How does a binder hold a surface where leucines sit among acidic and basic side chains? The site on our target, the phosphatase NudJ, poses that problem across helices, strands and loops: nonpolar groups gain from burial, while polar groups need new partners when they give up water.

Our binder is a nanobody, and each chain is numbered sequentially, without an antibody scheme. Every structure and binding outcome here is computed, not measured.

The target: MTFCPHNTVAVVVEQPAELKTPGDITQRFLIVEEISDGRQVFNQPAGHLEKGETLLQAALRETLEETAWQISLTGCLGQYQYTSPDNGECYLRTCFVGRALSHDPALKLDADIVQTHWLSQQELQQRQAELRSPLVMQVINDYLQGRVYPLNSVQHID

The starting nanobody, our first lead: QVQLVESGGGLVQAGGSLRLSCAASGSTFNPFGQGWYRQAPGKQRELVATIFRSGRINYADSVKGRFTISRDNAKNTVYLQMNSLKPEDTAVYYCRHLVLGEYGTEDYWGQGTQVTVSS

The predicted pose of the binder on its target:
């Protein structure tokens, strides 16, 4: 069998000010609660690159499919390689930063999506056992430390 | 960038049928979802039907079983077949494309086509 890592994307989307209670300065992030292998887990909007799309387009698509949010991409957190101890699968994940544009509540989400949340770093830490992988927290920590590269650090060459 | 042109509207008797078409033109695009909305006088615009790139389809309850959305990817055209039309279906019908742009989600609307259903 040929070794074939999972080529995936994820997006950090910070809660926009208009969704916050006035005076609330807590940074919260768009988080998907989903069913994975029979259990509820928390993750960024994320998923596999599909044939015929760029990595940026995959990030936009997964965010729409899993959260019904339209976004624009503003930066890149880089590429994260992770081998799951549960099944030995290797994930090569390109993570982006996105800005929330609008939410379309009429979009019907996939059956595996329980709901979406806006969660802080602390709230995610409290749910550490329910995170899909260690990448969920690592990506948020890197974002909060300002480790954001220009979006053109990821290029599509025709 | 993307332009949407609706056609196929008109006047029809209750119980009749119409087929709406929405042709997309412009630069290369990657659609996420394509659909139809309608707006009757004095009412808010409402979803009629959406077909997603996956092939999944969503209909408003008021049109299920009477309307069928379909698409022809080779022609960049989406269709709405409207059967068993009722006076309540009278509205301007708008085509909508959600497109995965280079850096962000893009939301395009057509100019609309009038559908009038007389009793």
């Amino acid at each position: 069998m040929t070794f074939c890592p999972h080529n995936t994307v994820a997006v950090v989307v910070e809660q926009p000010a208009e969704l916050k209670t006035p005076g609330d300065i807590t940074q919260r992030f768009l988080i998907v609660e989903e069913i994975s292998d029979g259990r509820q887990v928390f993750n960024q909007p994320a998923g596999h690159l599909e044939k015929g799309e760029t990595l940026l387009q995959a990030a936009l698509r997964e965010t729409l499919e899993e959260t019904a949010w339209q976004i624009s991409l503003t930066g890149c957190l880089g590429q994260y390689q992770y081998t799951s101890p549960d099944n030995g699968e290797c994930y090569l994940r390109t993570c982006f930063v996105g800005r929330a544009l609008s939410h379309d509540p009429a979009l019907k989400l996939d059956a595996d999506i329980v709901q979406t949340h806006w969660l802080s770093q602390q709230e995610l830490q409290q749910r550490q056992a329910e995170l899909r992988s260690p990448l969920v927290m690592q990506v948020i920590n890197d974002y909060l430390q300002g480790r954001v590269y220009p979006l053109n650090s990821v290029q599509h060459i025709d | 960038q993307v332009q949407l042109v609706e056609s196929g509207g008109g006047l029809v008797q209750a119980g009749g049928s119409l087929r709406l078409s929405c042709a997309a033109s412009g630069s290369t695009f990657n659609p996420f979802g394509q659909g139809w909305y309608r707006q009757a006088p004095g009412k808010q615009r409402e979803l009629v039907a959406t077909i997603f790139r996956s092939g999944r389809i969503n209909y408003a309850d008021s049109v299920k079983g009477r309307f069928t959305i379909s698409r022809d990817n080779a022609k960049n055209t989406v269709y709405l077949q409207m059967n068993s039309l009722k006076p309540e279906d009278t509205a301007v019908y708008y085509c909508r494309h959600l497109v995965l742009g280079e850096y962000g989600t893009e939301d395009y609307w057509g100019q609309g086509t009038q559908v009038t259903v007389s009793s």

## F32L

For the mutant carrying F32L, predicted association with the target is strongly disfavored relative to the current lead. In CDR1, F32 rests against target R61, L64, E65 and L107, whereas leucine reaches only R61 and L64. New framework contacts do not compensate, suggesting that this patch needs the ring's breadth.

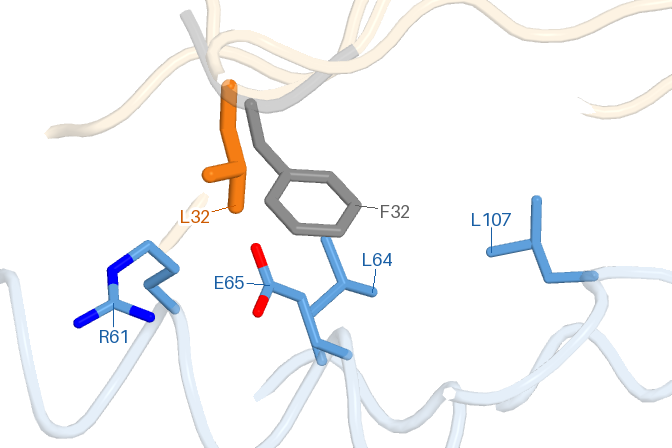
F32L beside target R61, L64, E65 and L107, with the old side chain gray, the new one orange and target residues blue. In every panel, a dashed line is a polar contact in that particular model; the text follows the consensus of the predictions, so the two can differ.

## F52T

Carrying F52T, the binder forms a predicted interaction that roughly matches the current lead's. This CDR2 position loses its packing against target L107, while binder L47 meets target A106 and binder R56 pairs with target D110. The ring seems dispensable, but without a gain we keep the lead.

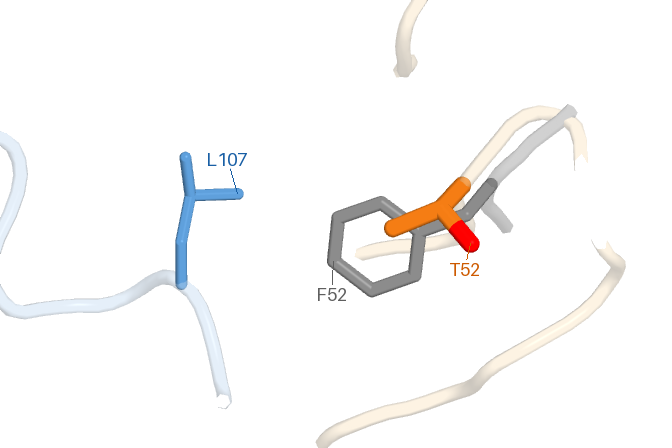
F52T beside target L107.

## T105S

The T105S mutant is predicted to bind less tightly than the current lead. Both residues at this CDR3 position touch target Q70 and form a backbone hydrogen bond with target I71, so the contacts do not explain the loss. Perhaps threonine's branching steadies an extended backbone.

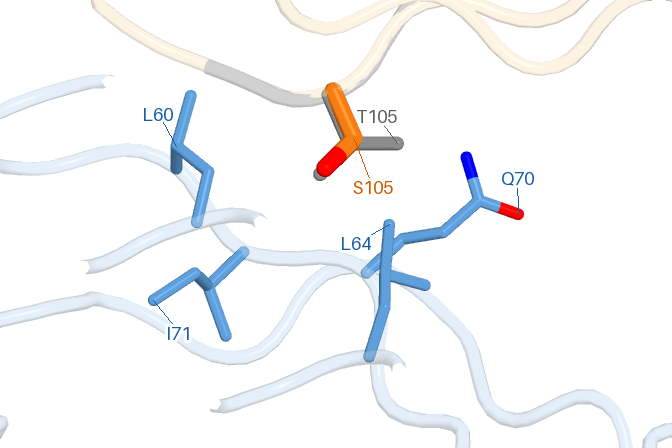
T105S with target L60, L64, Q70 and I71.

## F52R

With F52R, modelled association is favored over the current lead. Packing on target L107 gives way to a hydrogen bond to the backbone of target K108, and binder N30 gains contact with target Q57. The binder's L47 and R56 contacts also appear, but threonine brought those without benefit. A long hydrogen-bond donor probably suits this loop, and we carry F52R forward.

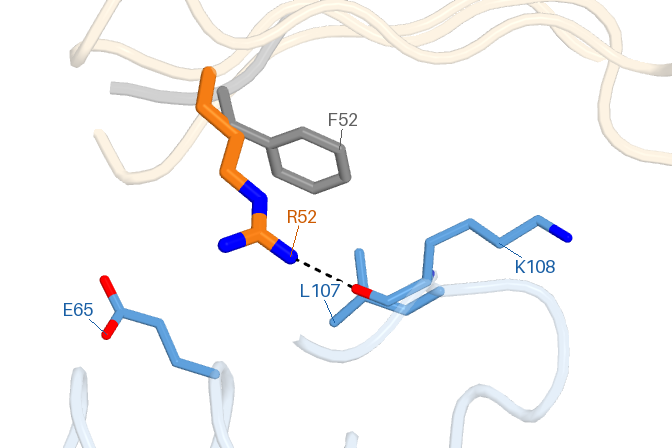
F52R with target E65, L107 and K108.

## G101R

Carrying G101R, the binder forms a far weaker predicted interaction than the current lead. In CDR3, glycine and arginine alike only graze target Q57 and L60. Further along, however, binder T105 and D107 lose their hold on the target strand at Q70 and I71. Replacing the flexible glycine may distort the loop.

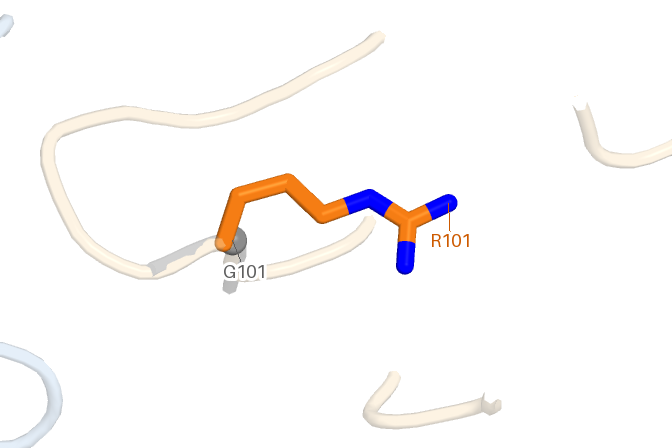
G101R, with no target residue close enough to draw.

## Y103I

The Y103I mutant is expected to bind about as tightly as the current lead. Isoleucine gives up target L56 but keeps the packing on target L151 and the backbone hydrogen bond with target L73. Those may matter more than the ring at this CDR3 position. The lead retains tyrosine.

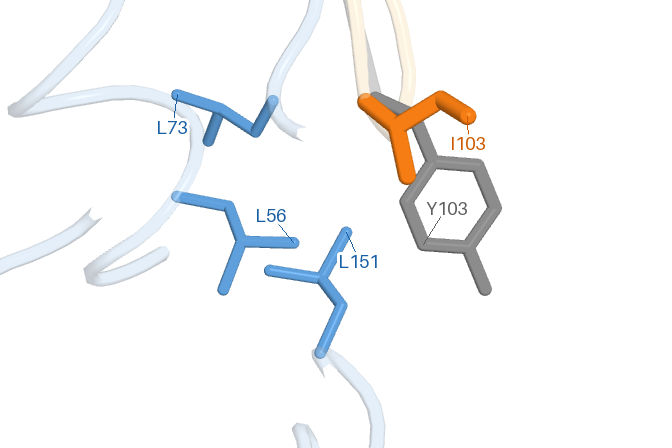
Y103I with target L56, L73 and L151.

## R96K

For the R96K mutant, computed association is strongly disfavored relative to the current lead. CDR3's R96 forms a salt bridge with target D104, while lysine only brushes target D104 and Q70. Binder D107 also lets go of target Q70. Charge alone seems insufficient without arginine's reach and forked guanidinium group.

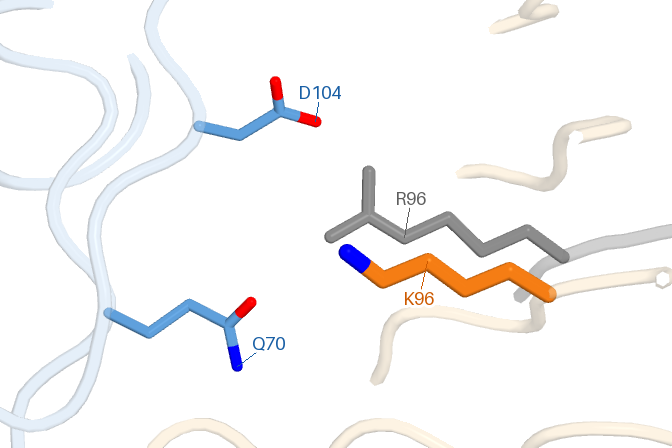
R96K with target Q70 and D104.

## G104V

Carrying G104V, the binder forms a stronger predicted interaction than the current lead. This CDR3 glycine hardly reaches target L60, I71 and S72, whereas valine settles against S72, although binder Y103 loses target L56. Valine favors extended backbones, which plausibly helps between two residues that hydrogen-bond to the target strand. G104V joins F52R in the lead.

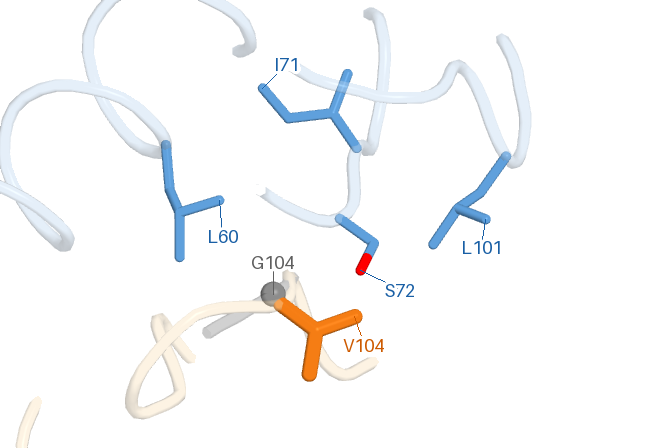
G104V with target L60, I71, S72 and L101.

## T105L

The T105L mutant is predicted to bind far less tightly than the current lead. Threonine touches target L64 and Q70 and pairs with the backbone of target I71. Leucine lies against target L60 and L64, abandoning both strand contacts. Extra nonpolar contact with the helix seems a poor exchange for strand pairing.

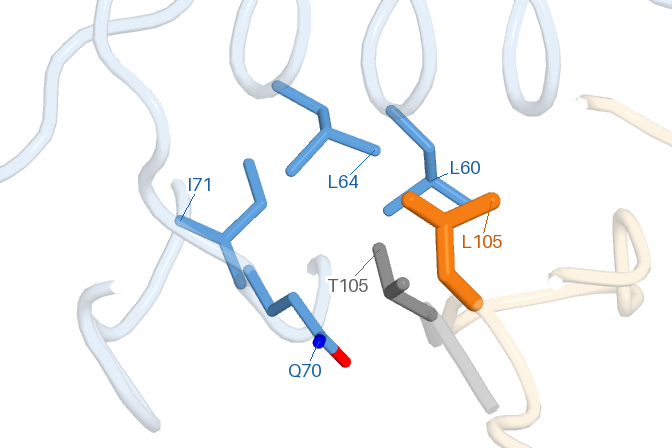
T105L with target L60, L64, Q70 and I71.

## L98P

With L98P, predicted association is heavily disfavored relative to the current lead. CDR3's L98 leans on target Q70, but the mutant cannot be placed reliably, so its contacts are unknown. Proline restricts the backbone and removes an amide hydrogen, which may upset the loop's shape.

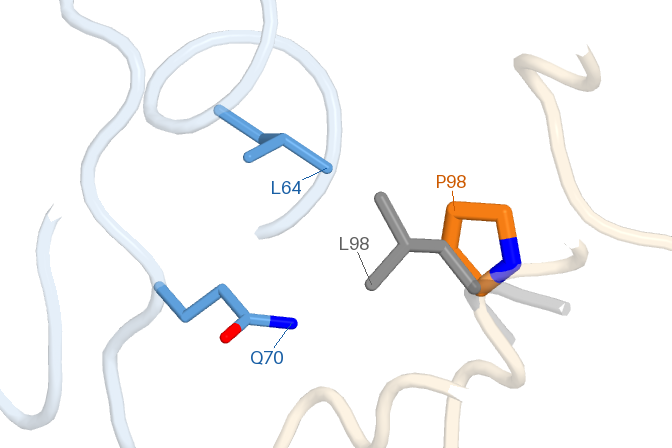
L98P with target L64 and Q70.

## R96W

Carrying R96W, the binder forms a weaker modelled interaction than the current lead. Tryptophan forfeits the salt bridge to target D104 and only skims target L107, while binder N30 and L100 lose hydrogen bonds to target Q57. As with lysine, the missing bridge is a likely cause.

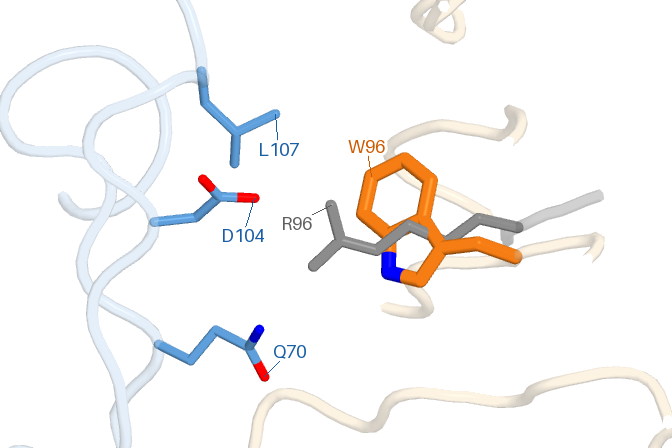
R96W with target Q70, D104 and L107.

## L98H

The L98H mutant is expected to bind much less tightly than the current lead. Contact shifts from target Q70 to target L64, and two hydrogen bonds disappear: binder N30 to target Q57, and binder D107 to target Q70. Leucine may help position the surrounding interface in a way a polar ring cannot.

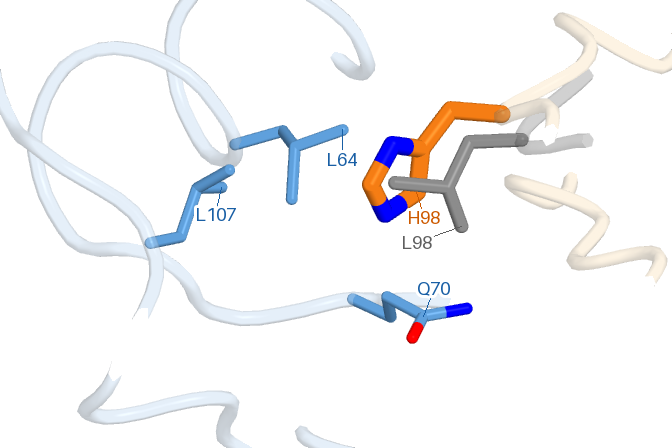
L98H with target L64, Q70 and L107.

## L100F

For the L100F mutant, computed association is disfavored relative to the current lead. Either CDR3 side chain covers target Q57, L60 and R61, but with phenylalanine the binder's backbone hydrogen bond to Q57 is gone. Binder N30 and R52 lose hydrogen bonds too. Despite new polar contacts elsewhere, the larger ring seems to disturb the fit.

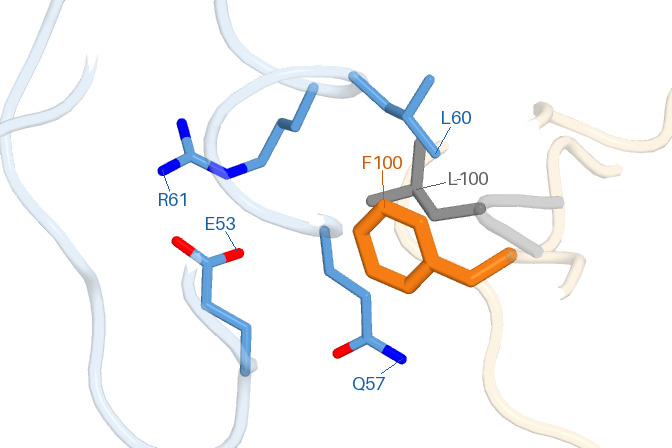
L100F with target E53, Q57, L60 and R61.

## G101R with V104 present

Carrying G101R on this newer background, the binder forms a weaker predicted interaction than the current lead. Like glycine, arginine scarcely meets target Q57 and L60. Binder R52 gains a salt bridge to target E65, but binder R53 loses its bridge to target E53, and binder L100 its hydrogen bond to target Q57. Again the cost looks indirect.

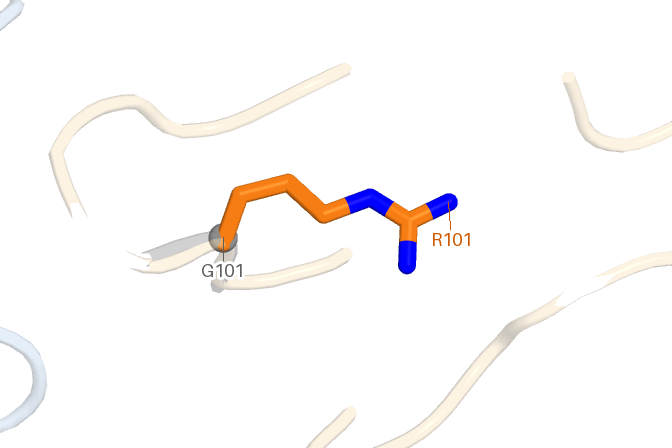
G101R, with no target residue near enough to show.

## G101H

The G101H mutant is predicted to bind less tightly than the current lead. Contact with target Q57 and L60 stays marginal, and the same exchange of salt bridges occurs. Neither histidine nor arginine finds a partner here, so glycine's backbone freedom is probably what matters.

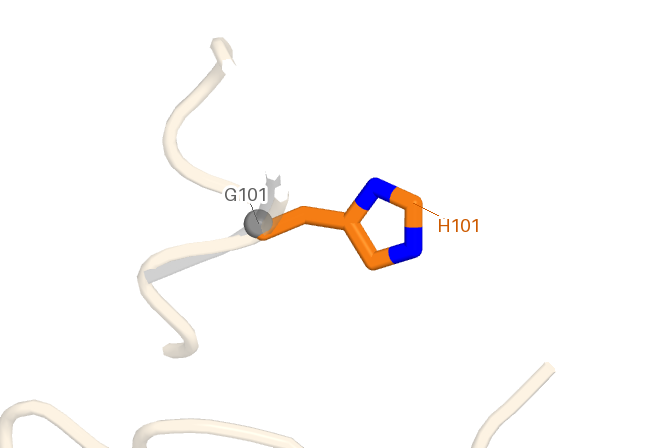
G101H, with no target residue within drawing distance.

## N58D

With N58D, predicted association is favored over the current lead. In CDR2, asparagine and aspartate both lie against target K108, so the contacts alone do not explain the gain. A negative charge near that lysine plausibly adds attraction, although no salt bridge appears. We keep this replacement.

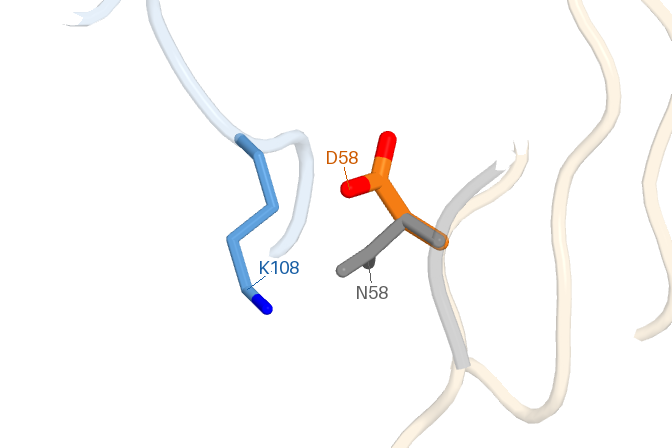
N58D beside target K108.

## What this target asks of a binder

The best design is F52R+N58D+G104V, with a confidently modelled interface and predicted binding far better than the start's.

Its sequence: QVQLVESGGGLVQAGGSLRLSCAASGSTFNPFGQGWYRQAPGKQRELVATIRRSGRIDYADSVKGRFTISRDNAKNTVYLQMNSLKPEDTAVYYCRHLVLGEYVTEDYWGQGTQVTVSS

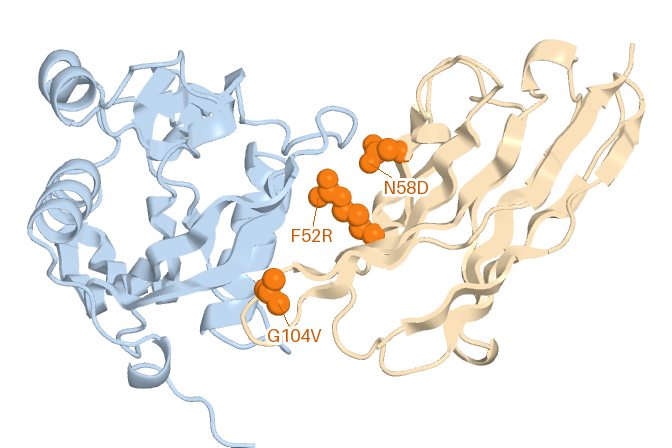
The final complex, with the target pale blue, the binder pale orange and the side chains of F52R+N58D+G104V as orange spheres.

The predictions favor a CDR3 that pairs with the target strand, through backbone hydrogen bonds from binder positions 103 and 105 to target L73 and I71. Position 103 accepts tyrosine or isoleucine, while 104 prefers valine and 105 threonine. Nearby, they favor binder L98 against target Q70, and binder R96 bridging to target D104.

On the target helix, they favor the binder's broad F32 ring and the leucine at 100, with binder R53 pairing with target E53 alongside. Around target K108, they favor a long donor, arginine, at binder position 52 and an acid at 58.

They disfavor bulky replacements for binder G101, proline or histidine at 98, and phenylalanine at 100. Even conservative replacements such as F32L, R96K and T105S cost predicted affinity, so chemical resemblance is an unreliable guide at those positions.